# Antibody Fv replacements against an HsdR N-terminal domain-containing protein

The binder covered a surface made of a helical stretch, a few strand residues and the loops around them, where hydrophobic side chains lay among charged ones. The target was a type I restriction enzyme HsdR N-terminal domain-containing protein from a Bacteroidales bacterium, possibly a single domain of it. All structures and binding effects described here were computed, not measured.

Target sequence: MQAKQGLEMSQIFDPIRKKYVARTPEEEVRQYIISLLLEKLLIPSSHIAVEQGFKYNDLQYRADIVVYDSHLTPVMLVECKAPSVSLSDSVIEQVVRYNFVLKVAYIMISNGNKTYLCKWNPQEEKYIFADDIPTYEQLNAQ

Starting Fv: VH: QVQLQQSGPELEKPGASVKISCKASGYTSLFVTMNWVKQSHGKSLEWIGLIDVDLGTTSYNQKFRGKATLTVDKSSSTAYMDLLSLTSEDSAVYFCARVNLFLEGNFYWGSGTPVTVSS VL: DIELTQSPAIMSASPGEKVTMTCSASSSNNDFHWYQQKSGTSPKRWIYDISNLESGVPGRFSGSGSGNSYSLTISSVEAEDDATYYCQQKLFMTLTFGSGTKVEIK

Predicted structure:
Amino acid sequence: MQAKQGLEMSQIFDPIRKKYVARTPEEEVRQYIISLLLEKLLIPSSHIAVEQGFKYNDLQYRADIVVYDSHLTPVMLVECKAPSVSLSDSVIEQVVRYNFVLKVAYIMISNGNKTYLCKWNPQEEKYIFADDIPTYEQLNAQ
Amino acid sequence: QVQLQQSGPELEKPGASVKISCKASGYTSLFVTMNWVKQSHGKSLEWIGLIDVDLGTTSYNQKFRGKATLTVDKSSSTAYMDLLSLTSEDSAVYFCARVNLFLEGNFYWGSGTPVTVSS
Amino acid sequence: DIELTQSPAIMSASPGEKVTMTCSASSSNNDFHWYQQKSGTSPKRWIYDISNLESGVPGRFSGSGSGNSYSLTISSVEAEDDATYYCQQKLFMTLTFGSGTKVEIK
């Protein structure tokens, strides 16, 4: 069919970065999760960062999505996987281990079809699965 | 443990409309969707579309755009499907199926609502 | 859109036989499941995420798949396995069923 249709199918709009980005299976998941954060958890777009790099103890880290509370402190990290990636216990543990040093309140892992939420438990000094996903109001009350 | 109660059988004339319902035992999660599936006698299952029970947003199979309309009444935990301009090809059993996408959601099927369109 | 091509449409088997049915997907990177439907009942998810049996599903059932090709196998069929089996795939807010494989136990 038309070449213009092919071009539009090769890119997807990112409302956080306010630009079109390459459409990959993982990017489709990332954009789907961003829409849920905005529309269901009511997180302001100004408090979401996408593919943000930062340093901690001289090590470089990069998170797929970072949610900041009203004091601009990271409160949730989101790791997006392509839909073909199964979210086994070992995959979840790897994501948690990679982000562990930041000790944010929540780590979310999603492949677009399944989504897991891990909450920091200070008594056991580890992340445990959460039963509920917090709204932005609940994230700010920490 | 979730139960879906669908409305009873419908008999209609060509050109009419019908509204069938699917009541759930409460919508307790932000990530619940209600799906609708058509099964004609002796034929395969066809996905019609889904509705996000919290936001009311919909996604349709293109074949059913203009034929089916999905709505939800959050206060009564009831999802609805309207079928418009009925023809004999709309005679089928229509299932609702609930999905909770958070933490390994399962699909829960209703018992089905038969719709018969005859002249 | 997702397309699923399921085969065969119908098969007959004697008790104790091994049967295998297949499903080809037009799109990779999607969530894939098998459903069982007996006459007069709603479909039931039977195998989820390619190879995981639902609770109460007999161990004679198995699922496998790689790339765009998926299989459901019954190692030794029994009379209660007489049903239609559907593959099903989901990506985000889009869902599709295969045309079904009717298994008739003689």

Numbering ran sequentially along each chain, without an antibody numbering scheme. Binder residues are marked VH or VL, and unmarked residues belong to the target. Each mutant was made from, and compared with, the best design so far, called the template.

## VH F31S

Versus the template, VH F31S was predicted to bind about equally well. VH Phe31 in CDR-H1 had rested against Leu36, Lys40 and Ile133, which the small serine only grazed. The ring's contacts apparently added little net benefit. The template was kept.

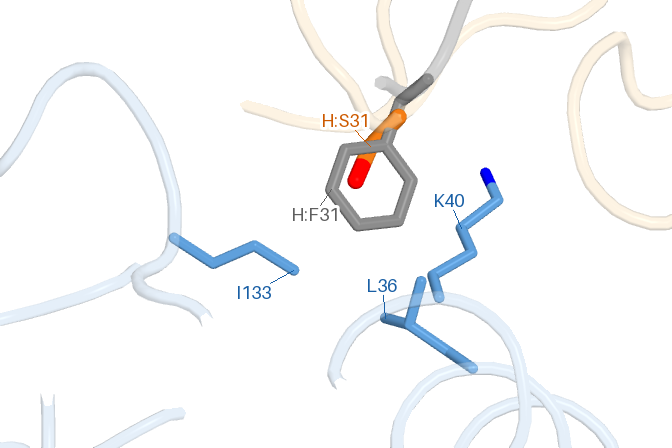
VH F31S beside Leu36, Lys40 and Ile133, with the old side chain gray, the new one orange and target residues blue. Here and below, any dashes link polar atoms that lie close in one sampled model; a bond that most other predictions lack is treated as absent in the text.

## VH L55F/VL N29F

With VH L55F/VL N29F, the modelled complex seemed more loosely bound. In CDR-H2, VH Phe55 added Ser35 and Leu36 to the leucine's contacts with Glu39 and Lys40. In CDR-L1, VL Phe29 leaned on Ser84, where the asparagine had only brushed Pro83 and Ser84. However, VL Phe92 lost its backbone hydrogen bond to Asn113, which may have outweighed the extra packing. The pair did not show which replacement was responsible.

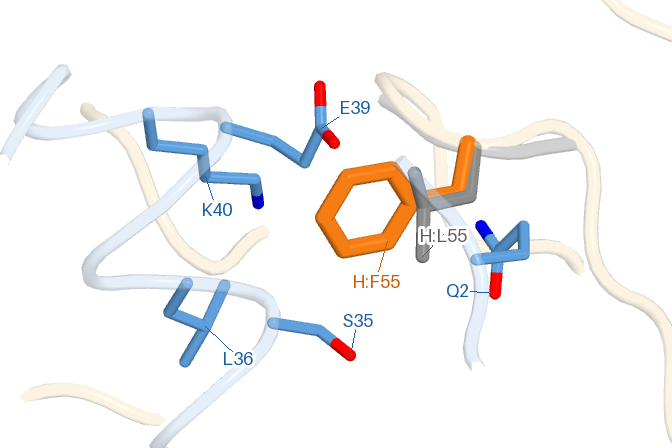
VH L55F near Ser35, Leu36, Glu39 and Lys40, with the old binder laid onto the new pose.

## VL L91V

The calculation placed VL L91V below the template. VL Leu91 in CDR-L3 had lain against Pro83, whereas the shorter valine lost that contact and made only a glancing one with Asn113. The position probably needed enough reach to cover the proline's nonpolar ring.

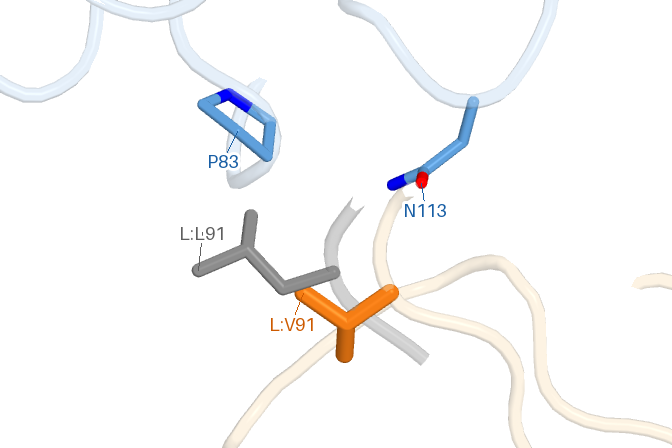
VL L91V with Pro83 and Asn113.

## VL N29R

Set against the template, VL N29R underperformed in the prediction. The arginine settled against Ser84, and the backbone hydrogen bond from VL Phe92 to Asn113 disappeared again. Two chemically different large residues at VL position 29 had now accompanied the same loss, suggesting that bulk here disturbed the neighboring CDR-L3.

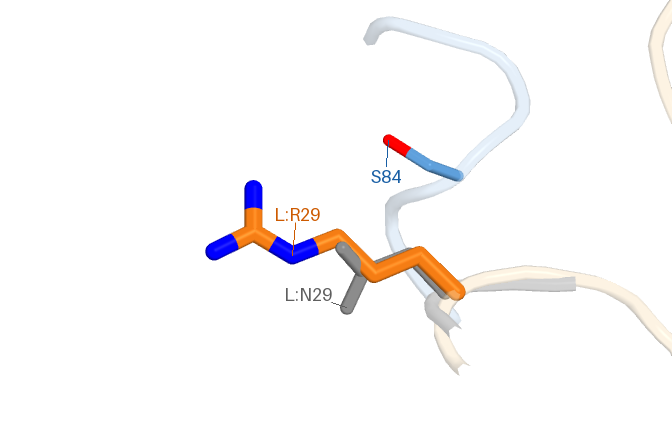
VL N29R beside Ser84, with the old binder laid onto the new pose.

## VL D31N

Compared with the template, VL D31N was predicted to bind worse. The asparagine in CDR-L1 still touched Asn113, as the aspartate had, but the binder's pose shifted. Since the replacement removed a negative charge with little change in size, weaker attraction to nearby Lys114 was a possible cause, although the contacts did not establish it.

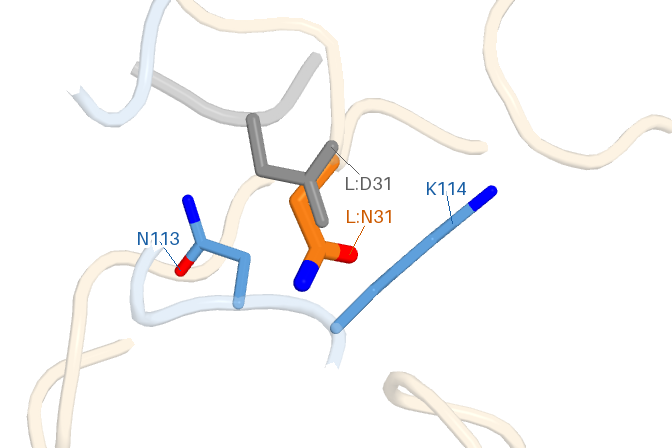
VL D31N with Asn113 and Lys114.

## VL L91Y

With VL L91Y, the complex seemed more tightly bound in the model. The tyrosine kept the leucine's contact with Pro83 and extended to Ser84. Aromatic rings often stack well on proline, and broader coverage of this loop would explain why tyrosine helped where valine hurt. This mutant became the template.

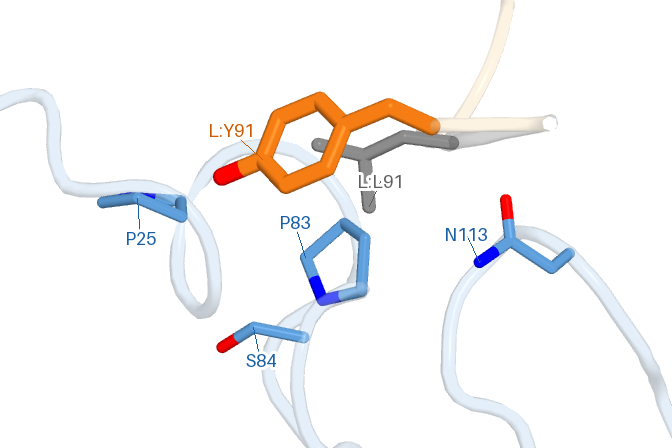
VL L91Y near Pro25, Pro83, Ser84 and Asn113, with the old binder laid onto the new pose.

## VL F92N

Computed binding put VL F92N far below the template. VL Phe92 in CDR-L3 had nestled among Glu28, Val29, Tyr32, Pro83 and Gly112 while its backbone bonded to Asn113. With asparagine, the complex could not be modelled reliably. A small polar side chain presumably could not fill this site between helix and loops, pointing to the ring as an anchor.

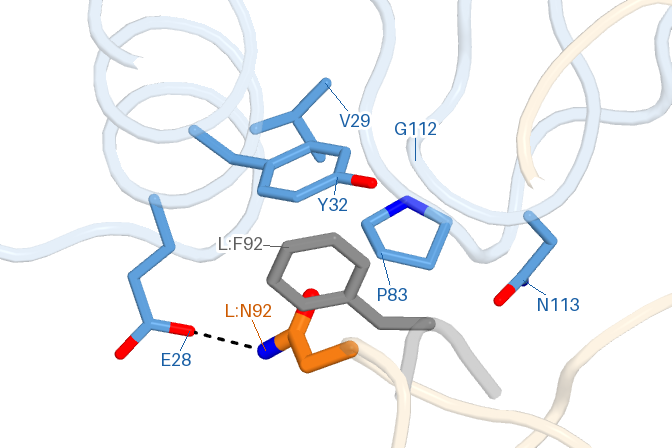
VL F92N with Glu28, Val29, Tyr32, Pro83, Gly112 and Asn113.

## VH D52Y/L55K

In predicted standing, VH D52Y/L55K fell far short of the template. VH Asp52 had formed a salt bridge with Lys40, and VH Leu55 had contacted Glu39 and Lys40. No dependable binding arrangement emerged for the mutant. Added bulk or a positive charge facing Lys40 could have disrupted CDR-H2, but the two effects could not be separated.

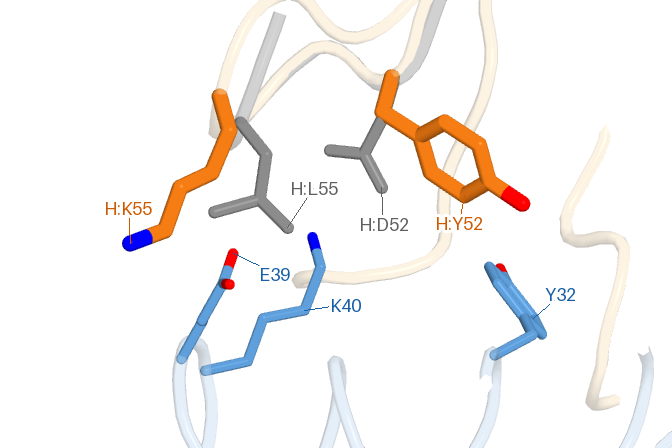
VH D52Y/L55K near Tyr32, Glu39 and Lys40, with the mutant laid onto the earlier design's pose.

## VH D52G

Relative to the template, VH D52G was expected to bind about as well. Glycine gave up the salt bridge to Lys40 and made no lasting contact of its own. That bridge thus looked dispensable, perhaps because VH Asp54 could also pair with the lysine, and its loss alone was unlikely to explain the previous result. The template stayed unchanged.

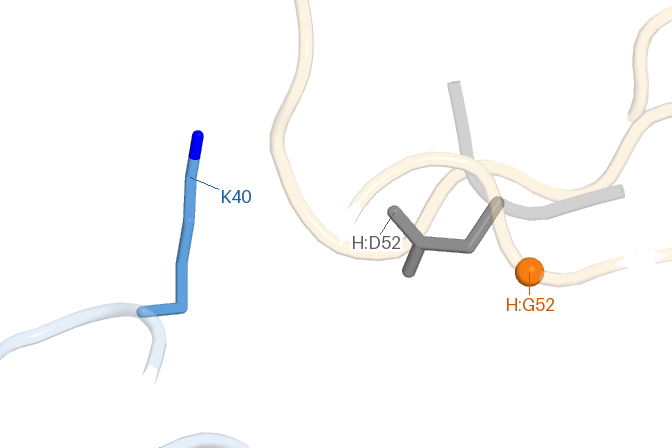
VH D52G with Lys40.

## VH T33Q

With VH T33Q, the predicted complex appeared more tightly bound. VH Thr33 in CDR-H1 had made no consistent contact, whereas glutamine hydrogen-bonded to Tyr32, and VH Leu30 gained a contact with Leu41. The longer side chain probably helped by bringing a neutral amide within reach of the tyrosine. The mutant was carried forward as the template, in which VH Asp52 also bonded to Tyr32.

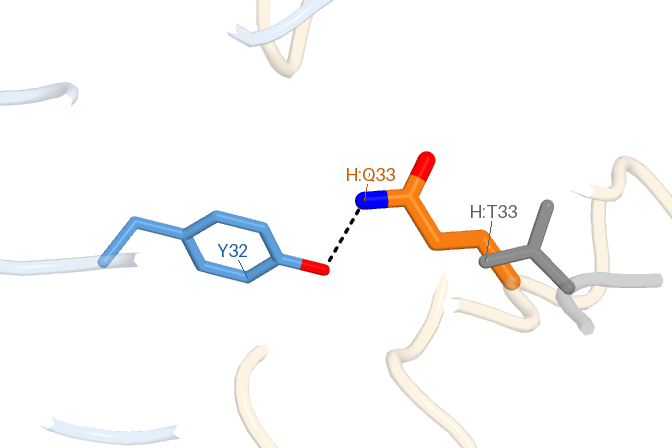
VH T33Q with Tyr32.

## VH Q33D/L101Q

Modelling placed VH Q33D/L101Q far below the template. The shorter aspartate lost the hydrogen bond to Tyr32. In CDR-H3, VH Leu101 had pressed against Tyr32 and Asn113 and formed a backbone-to-backbone hydrogen bond with Thr115, but glutamine merely skimmed Lys40. The pose shifted, rearranging the contacts of VH Leu30 and VH Phe31 around Lys40 and Leu41. Losing both polar and hydrophobic partners for Tyr32 may have unseated the binder, though neither replacement was tested alone.

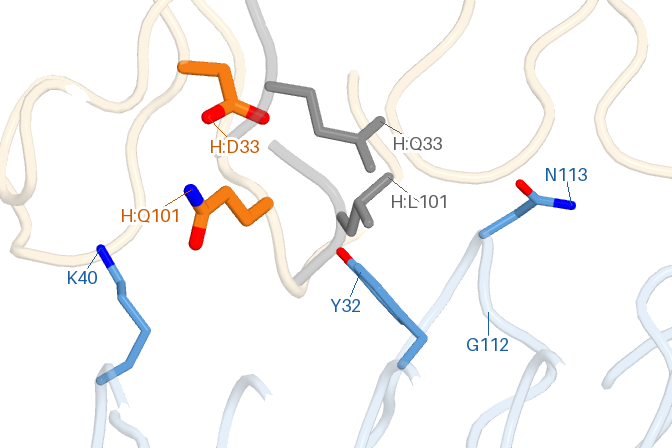
VH Q33D/L101Q with Tyr32, Lys40, Gly112 and Asn113.

## VH D52Y/F102L

Against the template, VH D52Y/F102L was computed to underperform by a wide margin. VH Tyr52 packed against Tyr32 in place of the aspartate's hydrogen bond, and VH Leu101 lost its contact with that residue. In CDR-H3, VH Phe102 had spanned Thr115, Leu117, Asp131, Asp132 and Ile133, of which leucine retained only Thr115 and Ile133. Either reduced coverage or crowding at Tyr32 could have been responsible, and both mutants containing VH Tyr52 had fared poorly.

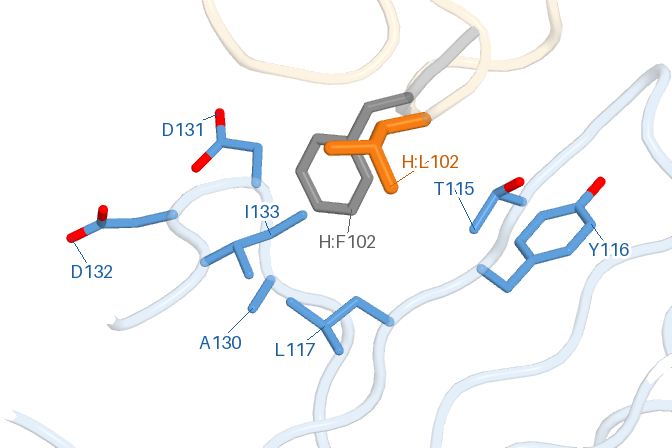
VH F102L near Thr115, Leu117, Asp131, Asp132 and Ile133.

## VH F31V

Versus the template, VH F31V showed about the same predicted binding. VH Phe31 by now contacted Ile33, Leu36, Met108, Thr115 and Ile133, while valine reached only Leu36. VH Phe102 also lost touch with Asp131 and Asp132. The contacts did not explain why these losses cost so little, but the result echoed that for serine. The phenylalanine was retained.

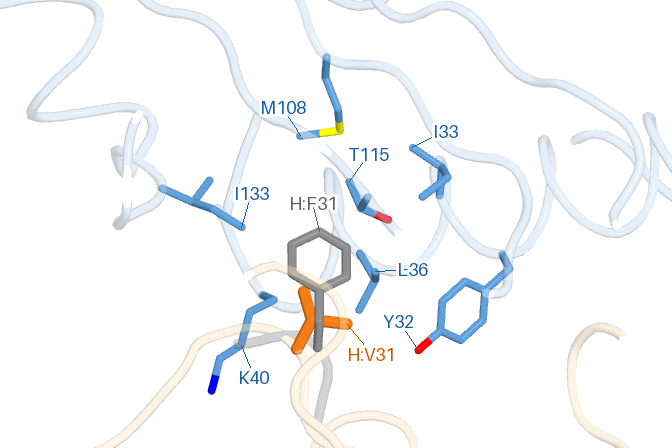
VH F31V near Ile33, Leu36, Met108, Thr115 and Ile133.

## VH D52E

With VH D52E, the modelled complex seemed just as tightly bound. The longer glutamate kept the negative charge but rested against Tyr32 instead of hydrogen-bonding to it. As with glycine, no particular polar bond from this position appeared necessary. The replacement was not adopted.

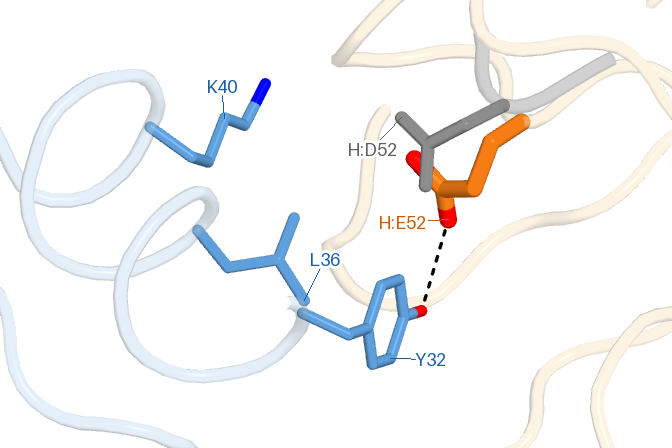
VH D52E with Tyr32, Leu36 and Lys40.

## VL Y91W

The prediction put VL Y91W roughly level with the template. Tryptophan covered Pro83 and Ser84 as tyrosine had, and VL Lys90 gained a backbone hydrogen bond to Asn113 without evident benefit. Either aromatic ring seemed sufficient for this loop, and tyrosine remained in the template.

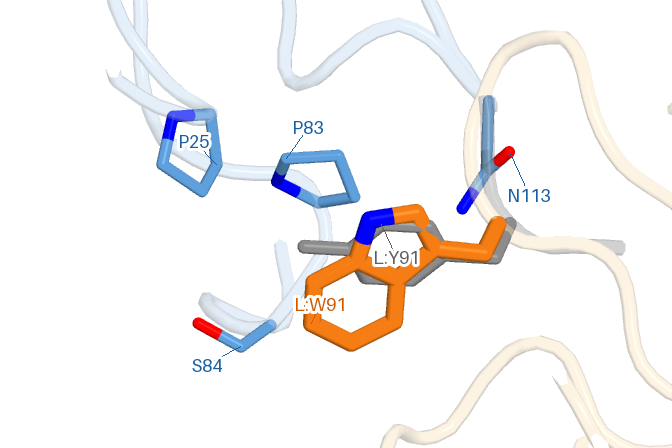
VL Y91W with Pro25, Pro83, Ser84 and Asn113.

## VH F31L

In computed standing, VH F31L roughly matched the template. Leucine kept the contacts with Leu36 and Thr115, gave up Ile33, Met108 and Ile133, and reached Tyr32, which VH Leu101 no longer touched. Together with serine and valine, it suggested a tolerant position despite the hydrophobic surroundings. The template was again kept.

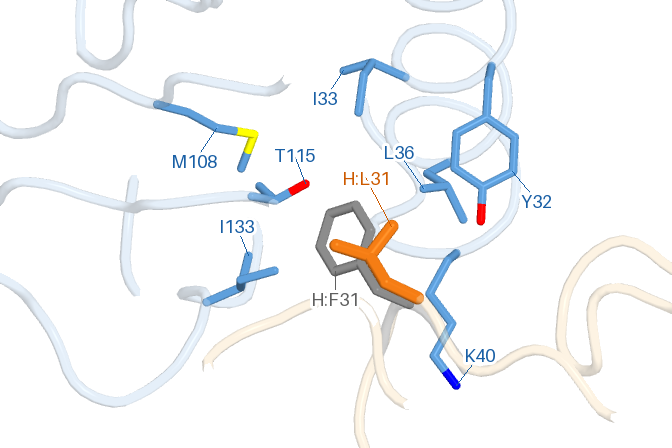
VH F31L near Tyr32, Ile33, Leu36, Met108, Thr115 and Ile133.

## VH L30G/G105P

Compared with the template, VH L30G/G105P was predicted to bind better. In CDR-H1, VH Leu30 had lain against Lys40, Leu41 and Ile133, whereas glycine scarcely reached Lys40 and Ile133. In CDR-H3, VH Pro105 met Lys114, where the glycine had made no stable contact. VH Ser29 gained a hydrogen bond to Asp132, and VH Phe102 lost contact with Thr115. Glycine may have let CDR-H1 settle differently, and proline may have stiffened CDR-H3, but neither could be credited individually. Both were carried forward.

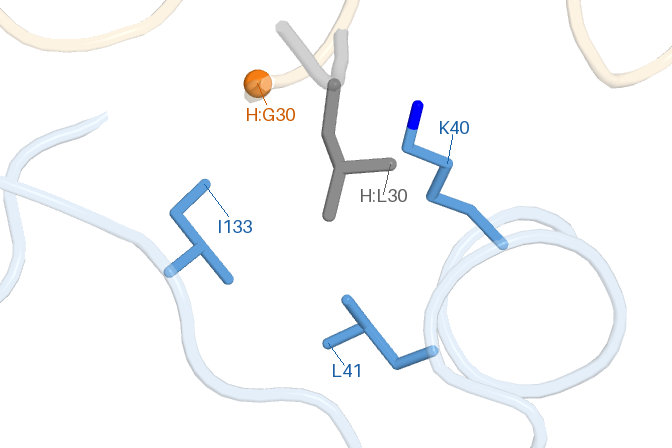
VH L30G with Lys40, Leu41 and Ile133.

## The resulting design

The best design combined VH L30G/T33Q/G105P with VL L91Y. It was predicted to bind far better than the starting Fv, and its interface was modelled with confidence.

Final Fv: VH: QVQLQQSGPELEKPGASVKISCKASGYTSGFVQMNWVKQSHGKSLEWIGLIDVDLGTTSYNQKFRGKATLTVDKSSSTAYMDLLSLTSEDSAVYFCARVNLFLEPNFYWGSGTPVTVSS VL: DIELTQSPAIMSASPGEKVTMTCSASSSNNDFHWYQQKSGTSPKRWIYDISNLESGVPGRFSGSGSGNSYSLTISSVEAEDDATYYCQQKYFMTLTFGSGTKVEIK

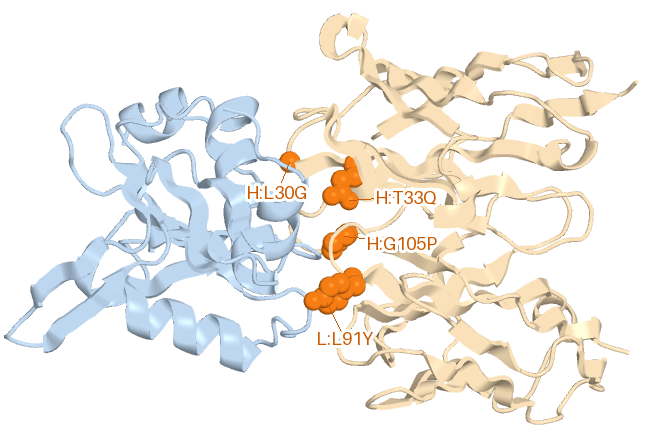
The whole final complex, with the target pale blue, the binder pale orange and side chains that differ from the start as orange spheres.

## What the target wanted from a binder

The predictions favored aromatic side chains in CDR-L3: phenylalanine at VL 92, between Val29, Tyr32 and Pro83, and tyrosine or tryptophan at VL 91, over Pro83 and Ser84. Tyr32 was a hub, receiving a beneficial hydrogen bond from VH Gln33 and hydrophobic contact from VH Leu55 and VH Leu101.

CDR-H3 ran along a target strand, with backbone hydrogen bonds from VH Leu101 and VH Leu103 to Thr115 and a hydrogen bond from VH Glu104 to Tyr116. VH Phe102 covered Leu117 and Ile133. The case for leucine at VH 101 and phenylalanine at VH 102 rested on paired replacements, as did that for VH Gly30 with VH Pro105.

Aspartate was favored over asparagine at VL 31. VH Asp54 and VL Asp49 formed salt bridges with Lys40 and Lys114, respectively, though neither was varied. VH 31 tolerated serine, valine and leucine, and VH 52 tolerated glycine and glutamate.

The predictions argued against shortening VL 91, placing a small polar residue at VL 92, adding bulk at VL 29 and, less certainly, putting tyrosine at VH 52. Extra contacts did not make a favored design when the backbone bond between VL Phe92 and Asn113 was lost along the way.